The binder covers a largely nonpolar surface of a 4Fe-4S ferredoxin, formed by short helices, adjoining cysteine-bearing loops and the edges of strands. All structures and binding outcomes here are computed, with nothing measured experimentally.

Target sequence: MKKVFVNEQVCMGCHLCEVYCLLKHAKTKDLVKAYKKESPRALSRIRVDESGIVSLSVRCEHCADEPCVRACLTGALTRDPATSLVTVDEERCIGCGTCSLVCPLGVPKLDKSLKKMVKCDLCQDEEIPVCVANCPNEALVYMEEEADVSGVARDARR

The starting design is an 87-residue helical minibinder: NELLDVFRLIARDMFKEKGINVSDEDLDDYAELQYKFYRLQAYRKPGKYDEEDFDEEEIEELLQQFHQMLHRKRSMKRIYLRILKRQ

The predicted pose of the binder on its target:
Amino acid sequence: MKKVFVNEQVCMGCHLCEVYCLLKHAKTKDLVKAYKKESPRALSRIRVDESGIVSLSVRCEHCADEPCVRACLTGALTRDPATSLVTVDEERCIGCGTCSLVCPLGVPKLDKSLKKMVKCDLCQDEEIPVCVANCPNEALVYMEEEADVSGVARDARR
Amino acid sequence: NELLDVFRLIARDMFKEKGINVSDEDLDDYAELQYKFYRLQAYRKPGKYDEEDFDEEEIEELLQQFHQMLHRKRSMKRIYLRILKRQ
């Protein structure tokens, strides 16, 4: 399955990945209208974390361990067998936030107007996630998770 | 410039969410860099518009800045670290 990887060596902490993610989920493609006119404002499903000068863009990694799926009381969180994505069924979700509490990255967000949890779905309707396509310093890469050519298999989910 | 004003709002909301105090001067500096990088991305993705009112000299300036990956990172981090030191 393809995932988004972040190169901390080149991430400049500009937060534009958050801006483009917000715009992707807005009702309009015009950032001025999306940020100033839409109520409620769309939520970014990606977050930039900083520690000193180091910054990383963080989003759902669709973990094989599935802590959010296992913790969900209503069964709203499931893994889609066709895409391997963890998805949220809005009709079943009650907005309790348990998935965010058990997520190692804390990335599911409560949309307070819908009273439902939302999270990154790797922009299924795009060829490339908008955060990757629009990173000004190319710190985000969308690629298959595969064994190292040196023969070391890596499990990046944890 | 209405788009730059939006980036000032975005930056203010971001620092507020992180609990970081920021002066109006530092906020403007940060938002202006976000704005410039956002416009550079619009140039790199033809077909979303349209007719941008980019003149050729402005585009060349933006492309030169874009090609300096280390310079871009240093510019953004310098402002951010200045803001943190002023807490």

Binder helix 1 lies along target Val19, Leu31, Val32 and Tyr35, helix 2 meets Leu16 and Pro136, and helix 4 covers Met12 and Ile53. Each trial modifies the best design so far and is compared with it. Substituted residues are always the binder's, and their contact partners the target's.

## Trial 1

Isoleucine goes in place of Glu2 and histidine in place of Phe7 in helix 1, with isoleucine in place of Tyr38 in helix 2. Predicted affinity decreases sharply, and all three are discarded. The original residues cover target Val32 and the patch around Leu16 and Leu31, whereas the variant cannot be placed reliably. Disrupted nonpolar packing is a plausible cause, though no single substitution can be blamed.

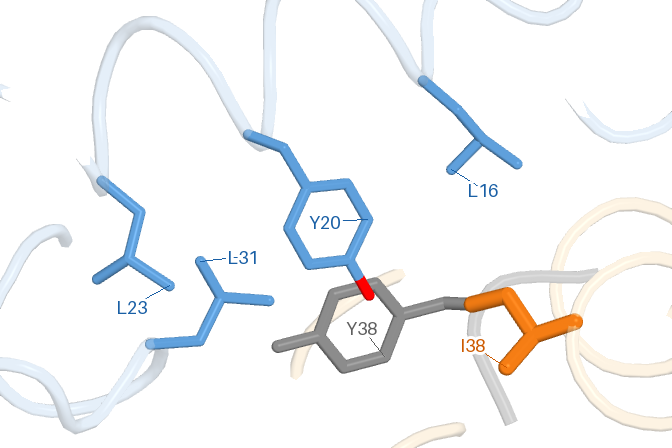
Isoleucine (orange, new) in place of Tyr38 (gray, old), with target Leu16, Tyr20, Leu23 and Leu31 in blue. These views use one predicted model apiece and draw its polar contacts as dashes; the text goes by what most predictions agree on, which may be fewer bonds.

## Trial 2

This trial puts methionine in place of Phe37 in helix 2 and, in helix 4, glutamate in place of Leu70 and arginine in place of Lys85. The predicted effect is positive, and all three are kept. Methionine retains the ring's contacts with target Met12 and Pro136, while positions 70 and 85 make no lasting contact. Binder Lys48 gains a salt bridge to Glu126 and Tyr49 reaches Tyr20, suggesting a small rearrangement whose source is unresolved.

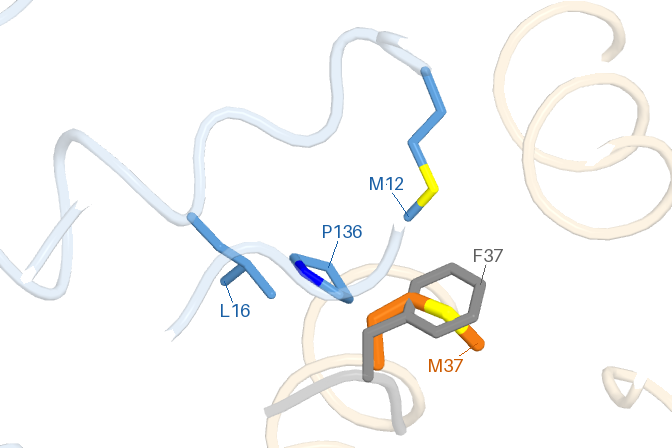
Methionine in place of Phe37, with target Met12, Leu16 and Pro136.

## Trial 3

With glutamate in place of loop residue Asp50, and glutamine in place of Lys73 and leucine in place of Met76 in helix 4, the design scores below the best so far and is dropped. Glu50 gains a backbone hydrogen bond to target Lys29 but approaches the like-charged Asp30. Gln73 bonds to the backbone of Val10 and Cys11 rather than Gln9, and Leu76 keeps Cys14 but loses Met12. Repulsion and reduced packing may both contribute.

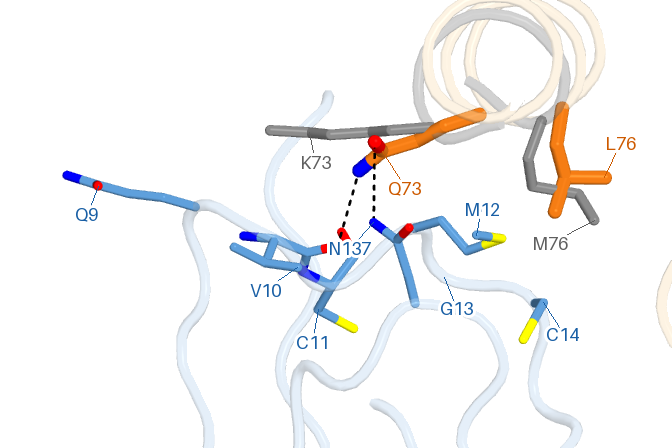
Glutamine in place of Lys73 and leucine in place of Met76, with target Gln9, Val10, Cys11, Met12 and Cys14.

## Trial 4

Asparagine in place of Asp13 in helix 1 accompanies isoleucine in place of Lys48 and phenylalanine in place of Tyr49 in the loop. Predicted affinity is essentially unchanged, and none is retained. Salt bridges to target Arg41 and Glu126 disappear, so they seem dispensable here. Asn13 still bonds to Tyr35, the Ile48 backbone bonds to Lys29, and Phe49 adds Lys24 to its packing.

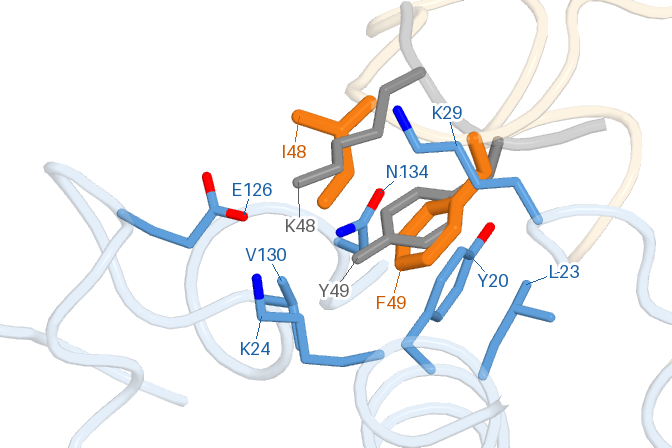
Phenylalanine in place of Tyr49 and isoleucine in place of Lys48, with target Tyr20, Leu23, Lys24, Lys29 and Glu126.

## Trial 5

Glutamine in place of Leu3 in helix 1, with valine in place of Tyr38, has a neutral predicted effect and is not adopted. Gln3 only grazes target Val32, and Val38 keeps Leu16 but loses Tyr20 and Leu31. Binder Ile10 now reaches Leu31, perhaps compensating. A ring at 38 thus appears nonessential.

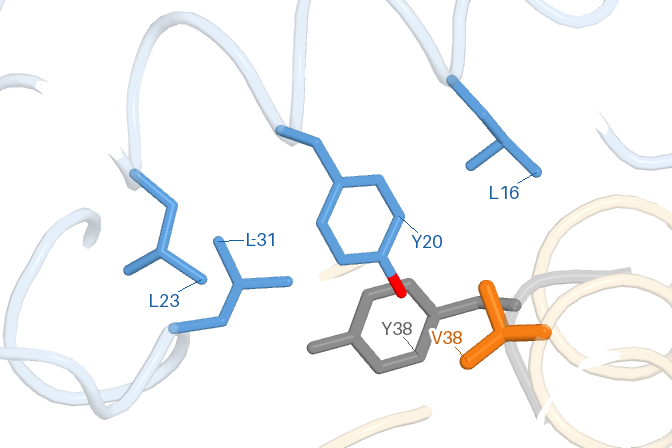
Valine in place of Tyr38, with target Leu16, Tyr20, Leu23 and Leu31.

## Trial 6

Tyrosine in place of Lys77, in helix 4, scores level with the best design so far, so lysine stays. Both pack against target Met12 and Ile53 and hydrogen-bond to Ser55 and the Ile53 backbone; tyrosine adds a bond to the Cys11 backbone. A nonpolar body with a polar tip seems to matter more than charge.

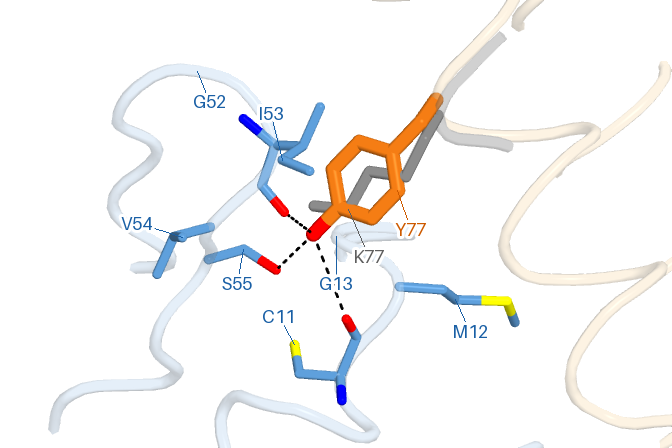
Tyrosine in place of Lys77, with target Cys11, Met12, Ile53 and Ser55.

## Trial 7

Given threonine in place of Ile10 in helix 1 and leucine in place of Met76, the design is far less likely to bind, by the model, and is discarded. The smaller, polar Thr10 loses target Val19, and binder Leu9 and Asp13 lose Tyr35. Leu76 again lacks Met12. Packing probably suffers on both helices, in unknown shares.

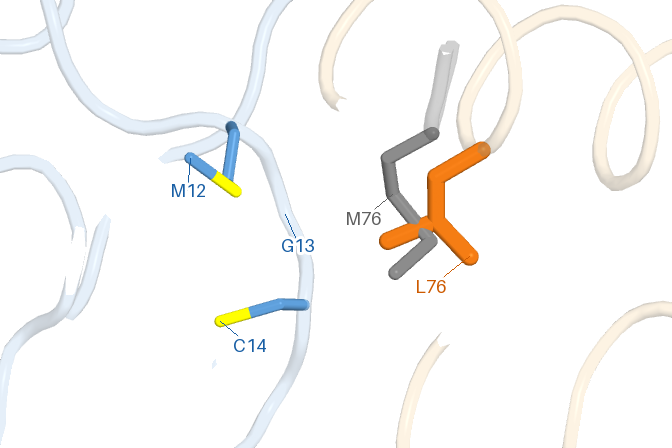
Leucine in place of Met76, with target Met12, Gly13 and Cys14.

## Trial 8

Glutamate in place of loop residue Lys45 makes no appreciable predicted difference and is not kept. Lysine only brushes target Ala133, and glutamate Asn134, which may explain the tolerance of charge reversal. Binder Lys48 and Tyr49 lose contacts without evident cost.

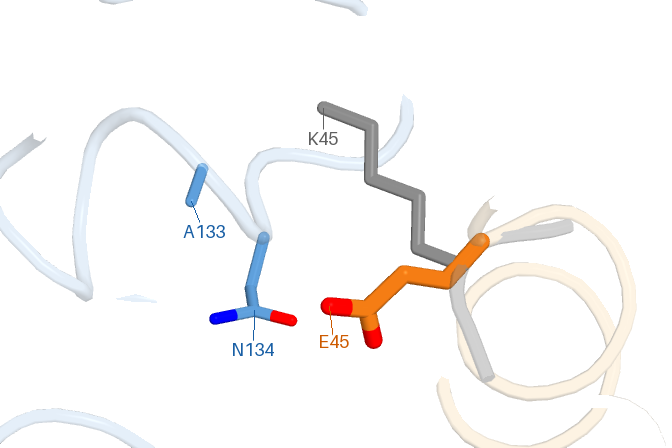
Glutamate in place of Lys45, with target Ala133 and Asn134.

## Trial 9

Phenylalanine goes in place of Tyr38, and proline in place of Met69 in helix 4. The variant is superior by the score, and both carry forward. Phe38 covers the same target Leu16, Tyr20 and Leu31, a mostly nonpolar patch that may not need a hydroxyl. Pro69 keeps the backbone hydrogen bond to Asn137 with less packing, and could stiffen the chain. The contacts do not show which helps.

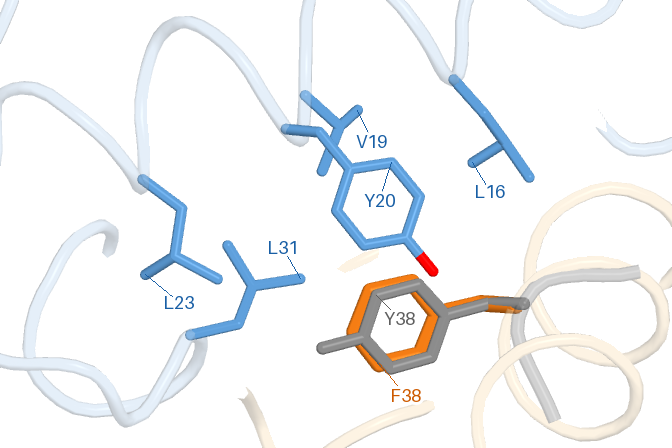
Phenylalanine in place of Tyr38, with target Leu16, Val19, Tyr20, Leu23 and Leu31.

## Trial 10

With proline in place of Lys48 in the loop, predicted affinity increases, and the substitution is kept. The salt bridge to target Glu126 gives way to packing on Lys29. Binder Lys45 pairs with Glu138, Tyr49 reaches Lys24, and Val6 reaches Leu31. Since isoleucine here brought no gain in trial 4, albeit with other substitutions, proline may act by shaping the loop rather than by simply removing charge.

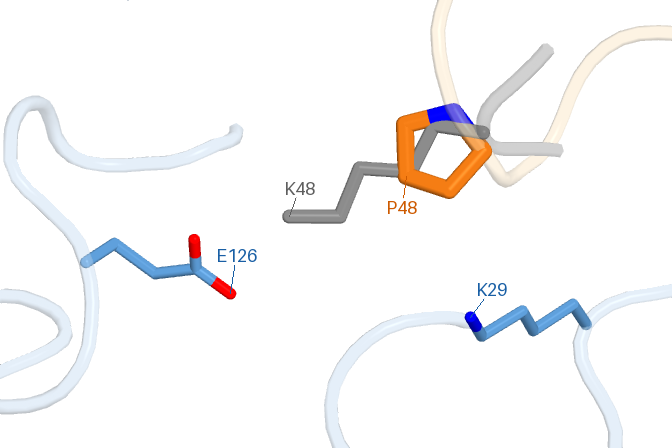
Proline in place of Lys48, with target Lys29 and Glu126.

## Trial 11

Histidine in place of Leu81, in helix 4, leaves predicted affinity about where it was, and leucine remains. The ring keeps target Ile53 but loses Gly52, apparently a minor contact.

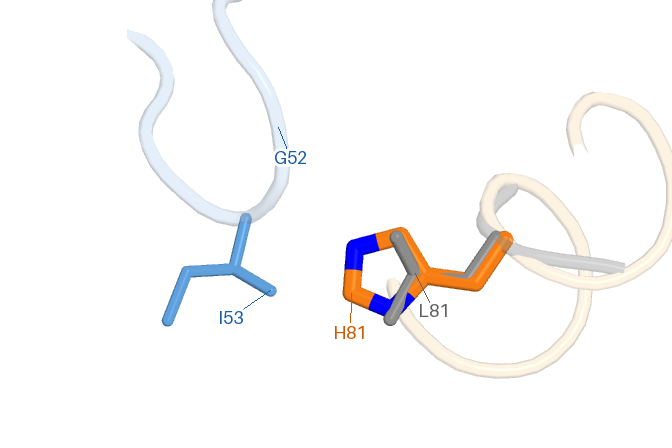
Histidine in place of Leu81, with target Gly52 and Ile53.

## Trial 12

Arginine in place of Met37, tyrosine in place of Phe38 and arginine in place of Leu81 have a strongly negative predicted effect and are dropped. Direct contacts change little, apart from position 81 losing target Gly52. Elsewhere, binder Ile10 loses Leu31, Tyr49 loses Lys29, and Pro69 loses its bond to Asn137. Positive charges against nonpolar Met12 and Ile53 may be costly, but the restored hydroxyl could also contribute.

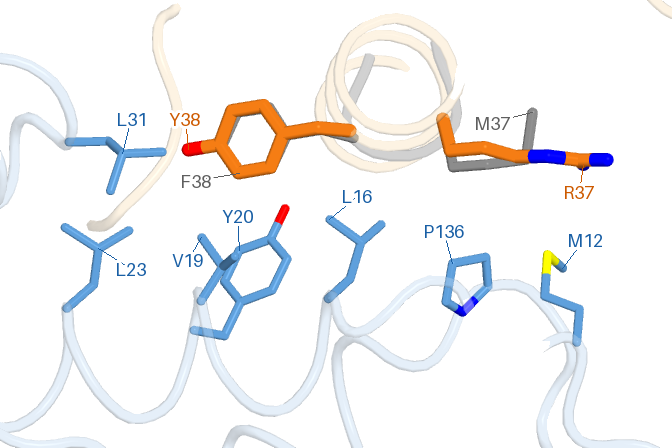
Tyrosine in place of Phe38 and arginine in place of Met37, with target Met12, Leu16, Tyr20, Leu31 and Pro136.

## Trial 13

Helix 1 takes tryptophan in place of Ile10 and proline in place of Met14, and helix 4 takes phenylalanine in place of Lys77. The design is inferior by the score and is set aside. Trp10 reaches target Glu18 and Leu22 but loses Leu31, and binder Asp13 loses Tyr35 and Arg41. Pro14 still touches His15 but may distort the helix. Phe77 loses Met12 and, lacking a polar tip, the hydrogen bonds that tyrosine preserved. Any of these could outweigh the added contacts.

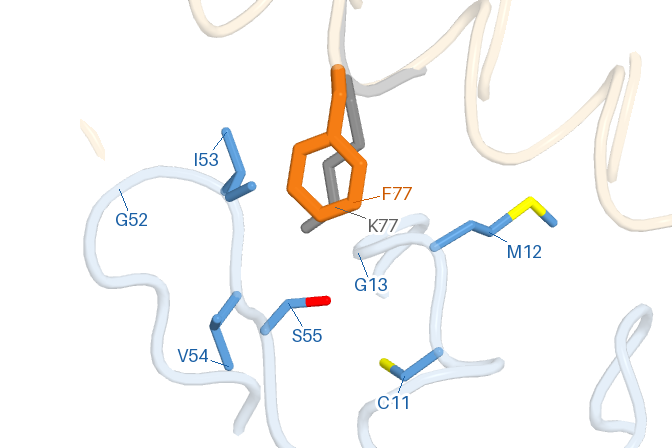
Phenylalanine in place of Lys77, with target Met12, Ile53, Val54 and Ser55.

## Trial 14

Arginine in place of Lys45, with isoleucine in place of Lys73 and arginine in place of Tyr80 in helix 4, scores neither above nor below the best design so far and is not adopted. Arg45 keeps the salt bridge to target Glu138. Ile73 retains Met12 and trades the Gln9 hydrogen bond for packing on Val10, while Arg80 stays against Glu50 and bonds to the Gly52 backbone. These gains may offset binder Lys77's lost contacts.

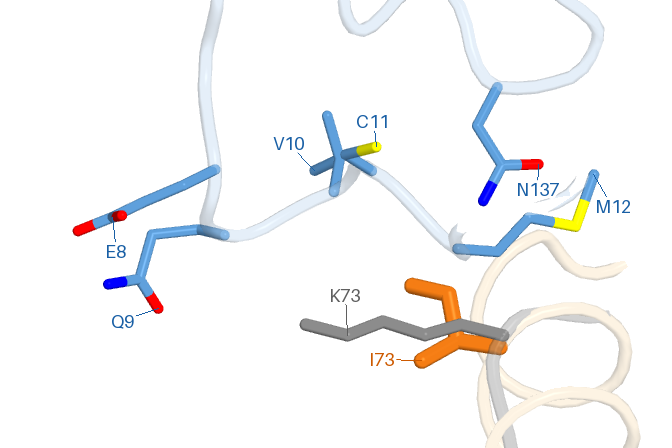
Isoleucine in place of Lys73, with target Gln9, Val10 and Met12.

## Trial 15

The predicted effect of asparagine in place of Met14 and valine in place of Arg44, in helix 2, is negligible, and neither is kept. Asn14 exchanges packing on target His15 for a hydrogen bond, which the imidazole ring readily accommodates. Val44 gives up only a glancing contact with Pro136.

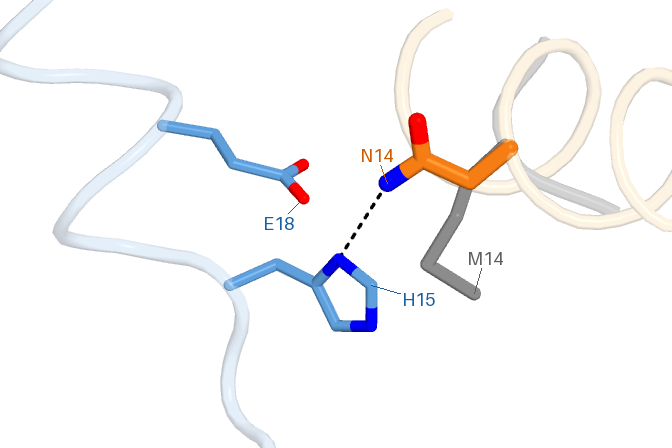
Asparagine in place of Met14, with target His15 and Glu18.

## Trial 16

With tyrosine in place of Gln41 in helix 2, glutamate in place of Lys73 and isoleucine in place of Leu81, predicted affinity decreases steeply, and all are discarded. Tyr41 adds packing on target Cys135 but loses the hydrogen bond to the Ala133 backbone. Glu73 loses the Gln9 bond, and Ile81 loses Gly52. Those last two losses were tolerated before, so suspicion falls on bulk at 41 or negative charge at 73.

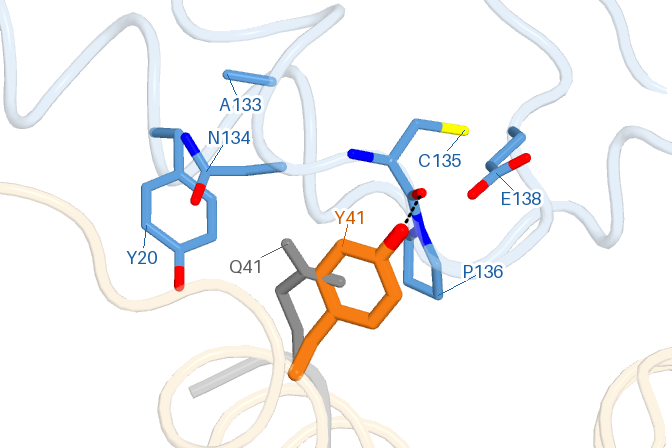
Tyrosine in place of Gln41, with target Ala133, Asn134, Cys135 and Pro136.

## Trial 17

Glutamate in place of Leu9 in helix 1 and tryptophan in place of Tyr49 leave the design about as likely to bind, by the model, and are not retained. Glu9 forms salt bridges with target Lys36 and Arg41. Trp49 exchanges Lys29 for Val130 and hydrogen-bonds to Asn134. The added polar contacts bring no net gain, perhaps because they compete with water.

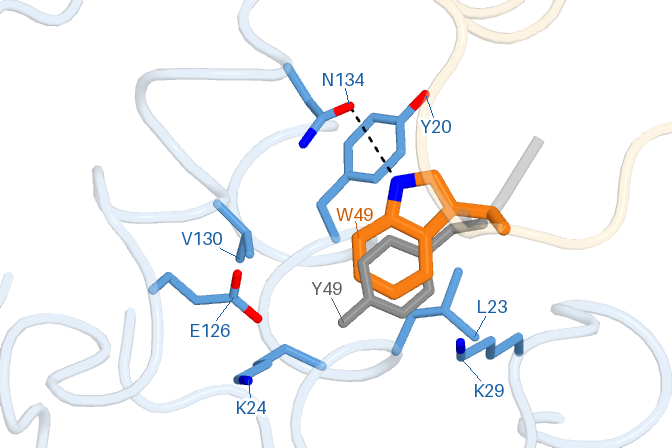
Tryptophan in place of Tyr49, with target Tyr20, Leu23, Lys24, Val130 and Asn134.

## The resulting design

The overall best comes from trial 10 and carries Met37, Phe38, Pro48, Pro69, Glu70 and Arg85. It scores far above the starting design, with a confidently predicted interface.

Final sequence: NELLDVFRLIARDMFKEKGINVSDEDLDDYAELQYKMFRLQAYRKPGPYDEEDFDEEEIEELLQQFHQPEHRKRSMKRIYLRILRRQ

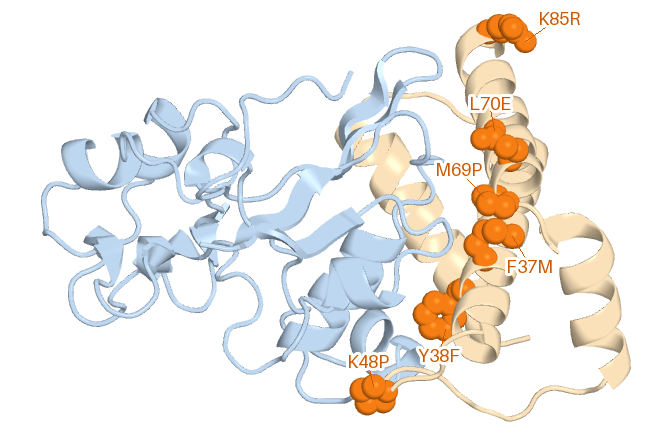
The final complex, with the target pale blue, the binder pale orange and side chains that differ from the start as orange spheres.

The predictions favor nonpolar coverage of target Leu16, Val19, Leu31 and Tyr35 by binder Val6, Phe7, Ile10 and Phe38, and methionines at 37 and 76 against Met12. They favor proline at 48, the clearest individual gain, beside an aromatic residue at 49 on target Tyr20 and Leu23. Position 77 suits a long side chain with a hydrogen-bonding tip for Ser55, and Gln41 supplies a bond to the Ala133 backbone. Extra salt bridges offer little, and positions 44 and 45 appear permissive.

The predictions disfavor designs with histidine at 7, threonine or tryptophan at 10, leucine at 76, arginines at 37 and 81, tyrosine at 41, glutamate at 50 or 73, or phenylalanine at 77. Each of these appears only in combination, so the cautions are provisional.